# Substitutions in a minibinder against GldH

The target is the gliding motility lipoprotein GldH from Bacteroidota.

Target sequence: MKKVSFNKFLLASIIITAFHGCATIDVFEKNTPIPGNKWSRDFAATGSFEITDTASYYNIYIVLRHTDSYNYNNIWLNVGVMSPGDSMRFQKMDLTLGNDRDGWEGTGMNDIWEVRKLLFGQPRRFVRPGSYNFSIRHIMRDDPLPHVMSAGLRIEKAP

Starting binder sequence: DLLEEMMRFLNELVDIVNQMRRVVKEQLDELNGDDDDDDDDSEGGRFLRMIYEFLTDIKHFLVNMLFDIQPEREEQQ

This is the structural model for those sequences.
């Protein structure tokens, strides 16, 4: 039985309308949960984003969430980005997550830490408008790599 | 406002889940005595460990939601 009350339908309509009324979105972020907090080497965190403004500069971040139990001070990633009309290009990255002296980097909540790391170290422009795809895999020795909760990409216009 | 109420509710849920995890952990510790592995093979120990892991998954799901709805943070320095 589809019992959608008039109030719930009206509330949903208002929410949808409000989003359309404020439709300038300057930030993209997608975080892929890692099943069981055990990141298989063959599991890629993937997504896509749309670029229409090729004149602005953007900050592009890798976003990771891990628990206090993560075993290393760093993580090696293979990060792929596919521009419209191009093949996916990969780069290997070594991201520092903390050290023994200062503890974990980033923002902590409960037993979980989130870090945002600039992919290129500086703001970049996108060369073409259109749909971009990304892929993030770990390349640590462990398989699966435990205690990683999510991996993702965040893109925002630079100041 | 509505966002603050949602965050408060999720934090309360995390606290409840942590309380439940603590109770299950205490029961596991009573079965093991000093954290030996002999009760890991028992039907009761496997059941309690399964419950503990399920609650931990729920906790992490809730904390991921808290991160996703949290106000903007200054992370690049």
């Amino acid at each position: 039985m589809k019992k959608v009350s008039f109030n719930k339908f009206l509330l949903a309509s208002i929410i949808i309308t409000a989003f359309h009324g404020c439709a300038t979105i300057d930030v993209f972020e997608k975080n892929t949960p890692i099943p069981g907090n055990k990141w298989s080497r063959d599991f890629a965190a993937t997504g896509s984003f749309e670029i229409t403004d090729t004149a602005s500069y953007y900050n592009i971040y890798i976003v990771l969430r891990h628990t206090d139990s993560y075993n290393y001070n760093n993580i090696w990633l293979n990060v792929g980005v596919m521009s419209p009309g191009d093949s996916m290009r990969f780069q290997k990255m070594d991201l520092t997550l903390g050290n023994d002296r200062d503890g974990w980097e980033g923002t902590g909540m409960n037993d979980i830490w989130e870090v945002r790391k600039l992919l290129f170290g500086q703001p970049r422009r996108f060369v073409r408008p259109g749909s971009y795809n990304f892929s993030i895999r770990h390349i640590m020795r462990d398989d699966p790599l435990p205690h990683v909760m999510s991996a993702g990409l965040r893109i925002e216009k630079a100041p | 406002d509505l966002l603050e109420e949602m965050m408060r509710f999720l934090n309360e849920l995390v606290d409840i889940v942590n309380q439940m995890r603590r109770v299950v952990k205490e029961q596991l510790d009573e079965l093991n005595g000093d954290d030996d592995d002999d009760d890991d093979d028992s039907e009761g120990g496997r059941f309690l460990r399964m419950i503990y892991e399920f609650l931990t998954d729920i906790k992490h799901f809730l904390v991921n939601m808290l991160f996703d709805i949290q106000p903007e943070r200054e992370e690049q320095q």

All structures and binding outcomes described here are computed predictions, not measurements.

## Round 1: Y52L

Against the starting design, which is the first template, Y52L ties in predicted binding. The template has no reliably modelled position on the target, and L52, in binder helix 2, makes no persistent contact. The substitution is not kept.

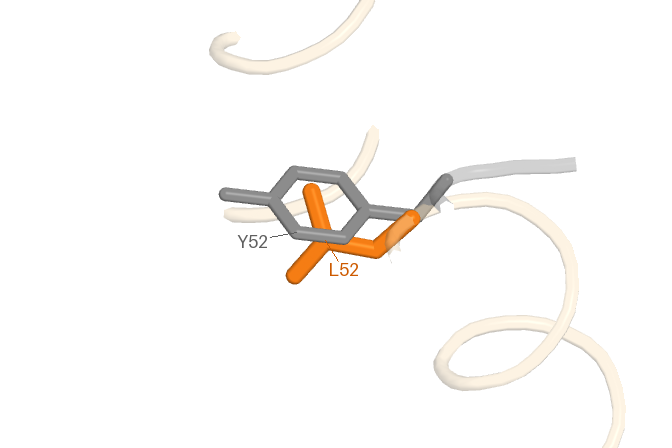
Y52L, with the old side chain gray and the new one orange; target residues, otherwise blue, are too distant to appear. Throughout, dashed lines are the polar contacts of just the one model drawn; a bond that most other predictions lack is treated as absent in the text.

## Round 2: K59R and Q70H

K59R with Q70H gives a predicted worse binder and is dropped. Neither this helix 2 variant nor the template docks convincingly, so contacts cannot explain the loss.

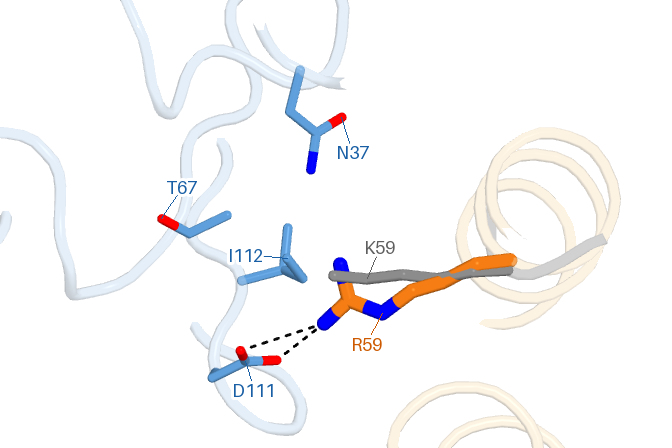
K59R, with the old binder overlaid on the new pose, near target N37, T67, D111 and I112.

## Round 3: N64S and E75Q

With N64S and E75Q, the computed interaction is essentially undisturbed. Shortening one polar side chain and neutralizing another on helix 2 leaves the binder's placement uncertain, and the template stands.

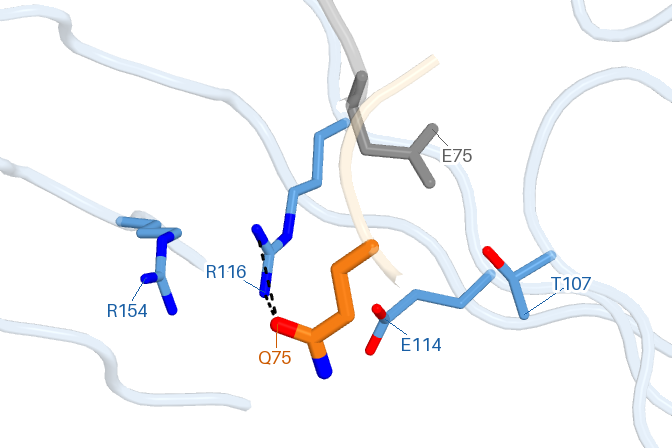
E75Q in overlaid binders, near target T107, E114, R116 and R154.

## Round 4: E75P and Q76S

Consider E75P with Q76S: predicted affinity is neither clearly raised nor lowered. P75 rests against target Y61, and S76 hydrogen-bonds to the backbone of target R116. These contacts bring no evident advantage over the poorly docked template, which stays.

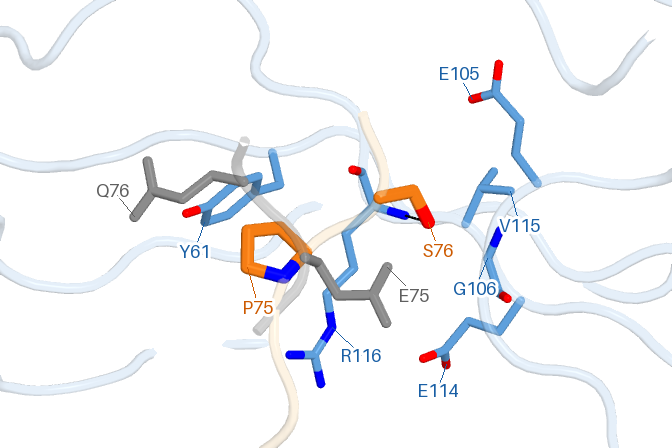
E75P and Q76S in overlaid binders, near target Y61, E114 and R116.

## Round 5: N64S

Given N64S alone, the binder is expected to bind much as before. Its placement is unresolved with either asparagine or serine, so the tie says little about this position. N64 remains.

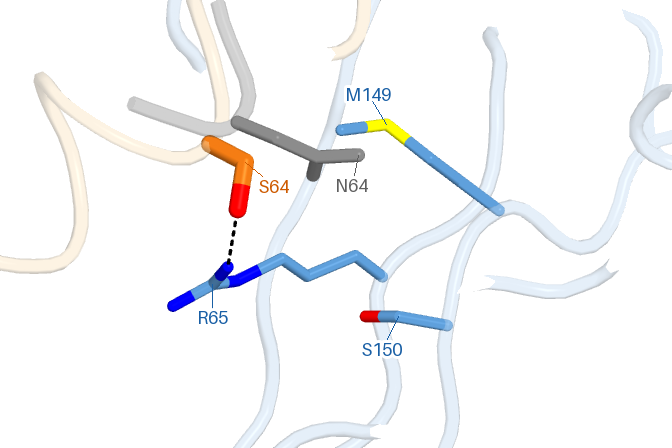
N64S near target R65, M149 and S150.

## Round 6: L28I and E75D

Following L28I and E75D, modelled binding is about the same. I28, in helix 1, finds no stable partner, and D75 only grazes target Y61. Neither appears to anchor the binder, and neither is carried forward.

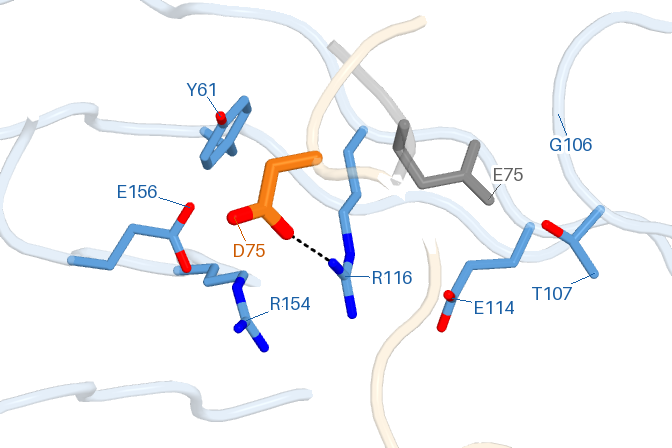
E75D near target Y61, R116, R154 and E156.

## Round 7: R73Y

Against the template, R73Y is a predicted tie. Exchanging a positive charge for an aromatic ring on helix 2 still yields no dependable binding geometry, and R73 stays.

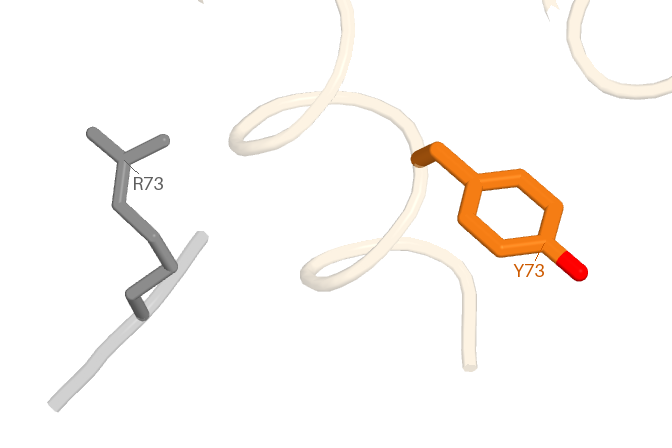
R73Y in overlaid binders, with no target residue close enough to draw.

## Round 8: K59N and D68I

K59N with D68I makes a worse binder by prediction and is discarded. Helix 2 loses two charged side chains, but with no reliable pose before or after, the cause is unclear.

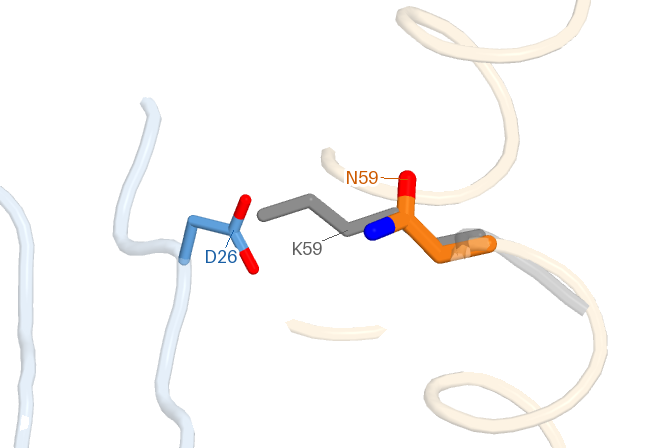
K59N in overlaid binders, near target D26.

## Round 9: H60N and V63T

Owing to H60N and V63T, the predicted interaction is reinforced. Helix 2, previously without a defined site, now lies against the target's strands. N60 packs against target I112 and M149, while T63 contacts target M109, N110 and I112 and hydrogen-bonds to N110, a loop residue.

Threonine keeps valine's branched shape and adds a hydroxyl, which plausibly suits a hydrophobic patch with a polar edge. Neither substitution can be credited alone, and both enter the template.

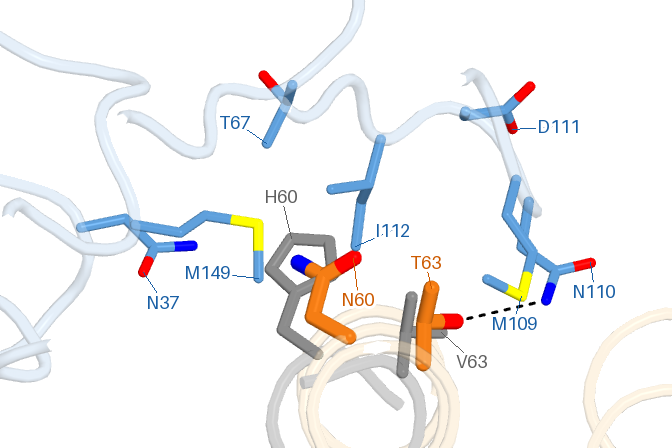
H60N and V63T near target M109, N110, I112 and M149.

## Round 10: Q70K and P71T

Consider Q70K with P71T: relative to the new template, predicted affinity is raised. Q70 only brushes target M109, and K70 similarly skims T107 and M109. Whereas P71 has no lasting contact, T71 lightly touches target E29, E114, R116 and R154.

The larger changes arise elsewhere as the binder shifts. Its N64 backbone hydrogen-bonds to target R65, E74 forms a salt bridge with target R116, and E75 meets target V27. Binder E72 loses salt bridges to target R116 and R154 but escapes the like charge of E156. Removing proline may let the end of helix 2 settle differently, although its effect is not isolated. Both substitutions are kept.

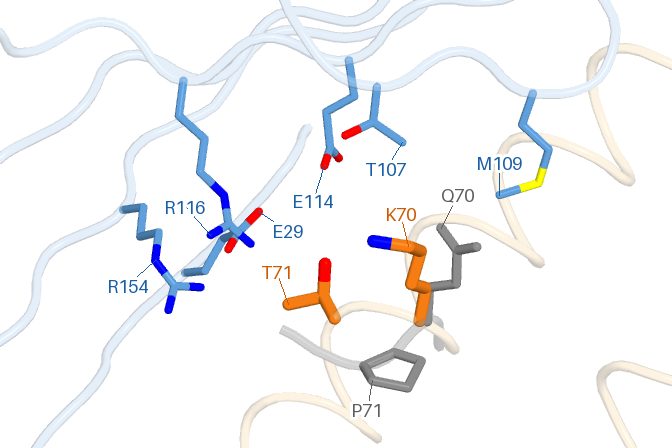
Q70K and P71T in overlaid binders, near target E29, T107, M109, E114, R116 and R154.

## Round 11: E75D

Given E75D, the binder is expected to bind better. Like glutamate, aspartate contacts target V27 and forms a salt bridge with R154, though it also approaches the negative target E29. Binder E72 gains packing against target F19.

The shorter acid may seat the helix end more favorably while preserving the ion pair. Its tie alongside L28I in round 6 suggests that the benefit depends on the surrounding design. D75 joins the template.

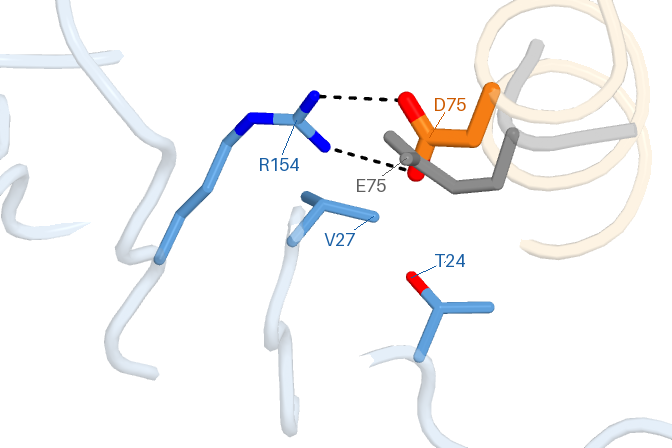
E75D near target T24, V27 and R154.

## Round 12: N64D

Following N64D, predicted binding is sharply reduced. N64 hydrogen-bonds to target R65 through both backbone and side chain, whereas D64 forms a salt bridge instead. The loss comes even though binder D75 no longer sits near target E29.

Binder D68 already pairs with R65, so another acid may add too little to repay the lost hydrogen bonds and the cost of shedding water. The template keeps N64.

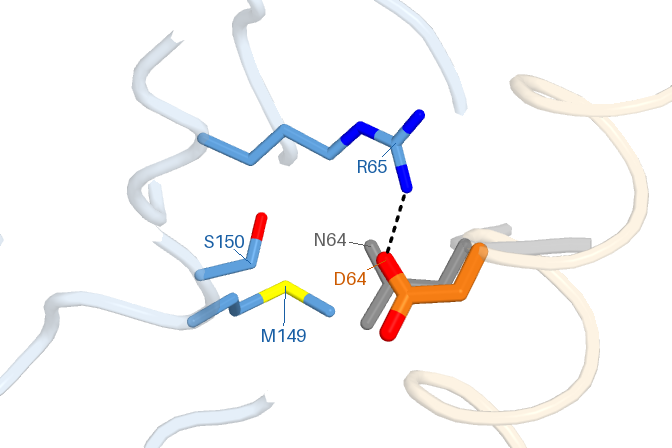
N64D near target R65, M149 and S150.

## Round 13: T63V and N64D

With T63V and N64D, the modelled interaction is undermined. D64 again trades hydrogen bonds for a salt bridge to target R65. Lacking a hydroxyl, V63 loses the bond to target N110 and packs against I112 and M149.

The binder shifts, bringing M7, N11 and V14 of helix 1 to target M109 and N110. Meanwhile, binder K59 loses its bond to the target N110 backbone, N60 its packing against target I112, and D68 its bridge to target R65. The helix 1 contacts may explain why the loss is milder than with N64D alone. The pair is rejected.

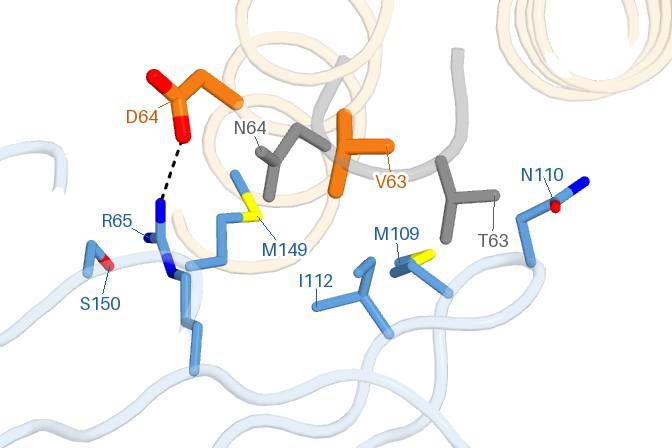
T63V and N64D near target R65, N110, I112 and M149.

## Round 14: I16L and T71E

Against the template, I16L with T71E loses heavily in predicted binding. Position 16, in helix 1, has no sustained target contact in either form. Unlike the lightly touching T71, E71 forms salt bridges with target R65 and R116 and packs against R116, but also lies near the acidic E29 and E114. Binder E74 loses its own bridge to R116.

Repulsion and competition for arginine are plausible causes, though an effect of L16 within the binder cannot be excluded. Neither substitution is kept.

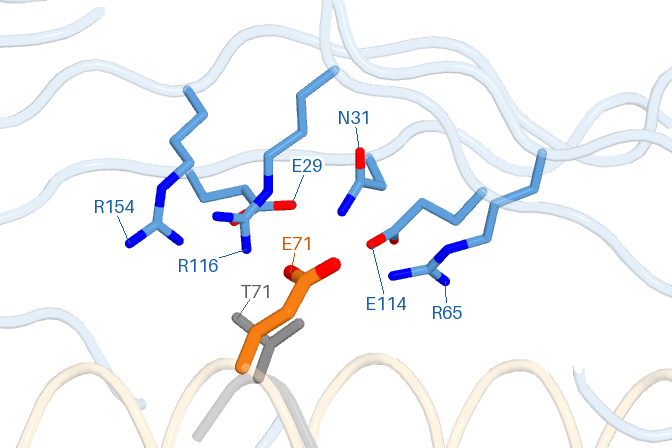
T71E near target E29, R65, E114 and R116.

## Round 15: N11H and D75W

N11H with D75W is predicted to give a far worse binder. H11 just reaches target M109, whereas N11 has no regular partner. W75 spreads over target V27, F28 and E29 but gives up the salt bridge to R154. As the pose changes, binder E74 picks up R154 and binder E72 leaves target F19.

Aromatic bulk seems a poor replacement for a compact acid here, although H11 may contribute. The template is unchanged.

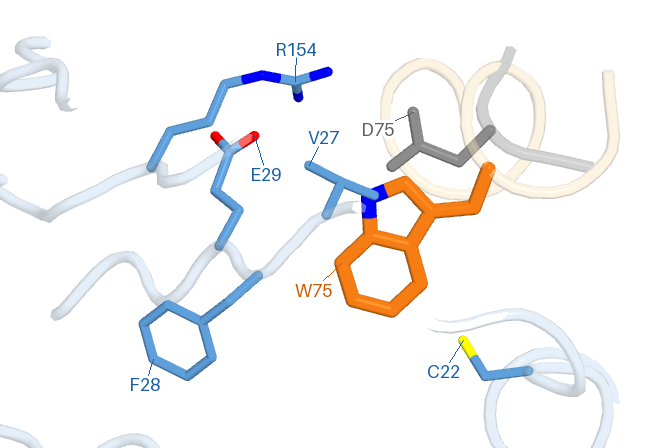
D75W near target V27, F28, E29 and R154.

## Round 16: L2F and F67Y

With L2F and F67Y, the computed interaction is largely undisturbed. F67 packs against target R65, T107, M109, I112 and E114. Y67 keeps most of this packing and adds hydrogen bonds to the backbones of T107, M109 and I112. In helix 1, position 2 and M6 both lose contact with target I15. Gains and losses may cancel, and the template is retained.

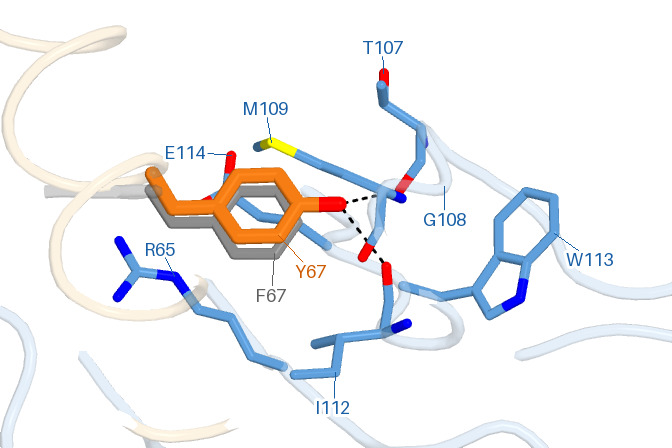
F67Y near target R65, T107, M109, I112 and E114.

## Final design: H60N, V63T, Q70K, P71T and E75D

The best design is the template from round 11, predicted to bind far better than the start, with a confidently modelled interface.

Final sequence: DLLEEMMRFLNELVDIVNQMRRVVKEQLDELNGDDDDDDDDSEGGRFLRMIYEFLTDIKNFLTNMLFDIKTEREDQQ

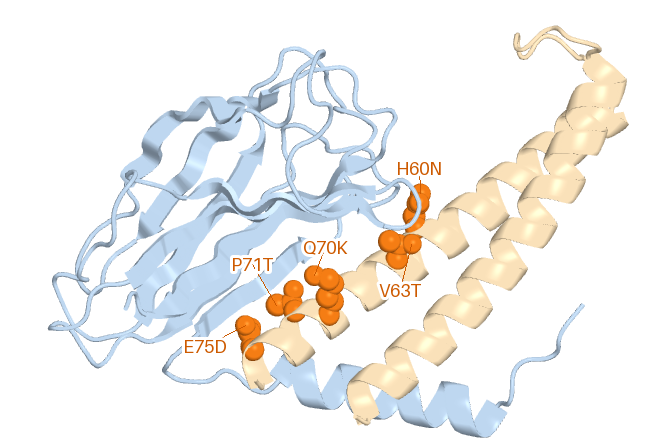
The final complex, with the target pale blue, the binder pale orange and side chains that differ from the start as orange spheres.

## What the predictions favor against GldH

The predictions favor a helix laid across the target's strands. Compact polar residues at binder positions 60 and 63 meet the patch formed by target M109, N110, I112 and M149, supported by K59, hydrophobic L66 and an aromatic ring at 67. A neutral amide at 64 hydrogen-bonds to target R65, while acids at 68, 74 and 75 pair with target R65, R116 and R154, respectively. Aspartate is preferred at 75 in this pose, and K70 with T71 is favored over the original pair. Hydrophobic binder residues L2, L3, M6, F9, M65 and I69 cover the target helix from K8 to F19.

The predictions argue against aspartate at 64 and, less certainly because they come from paired substitutions, glutamate at 71 and tryptophan at 75. On this surface of mixed charge, a new salt bridge or a larger side chain appears unhelpful when it displaces an existing polar contact.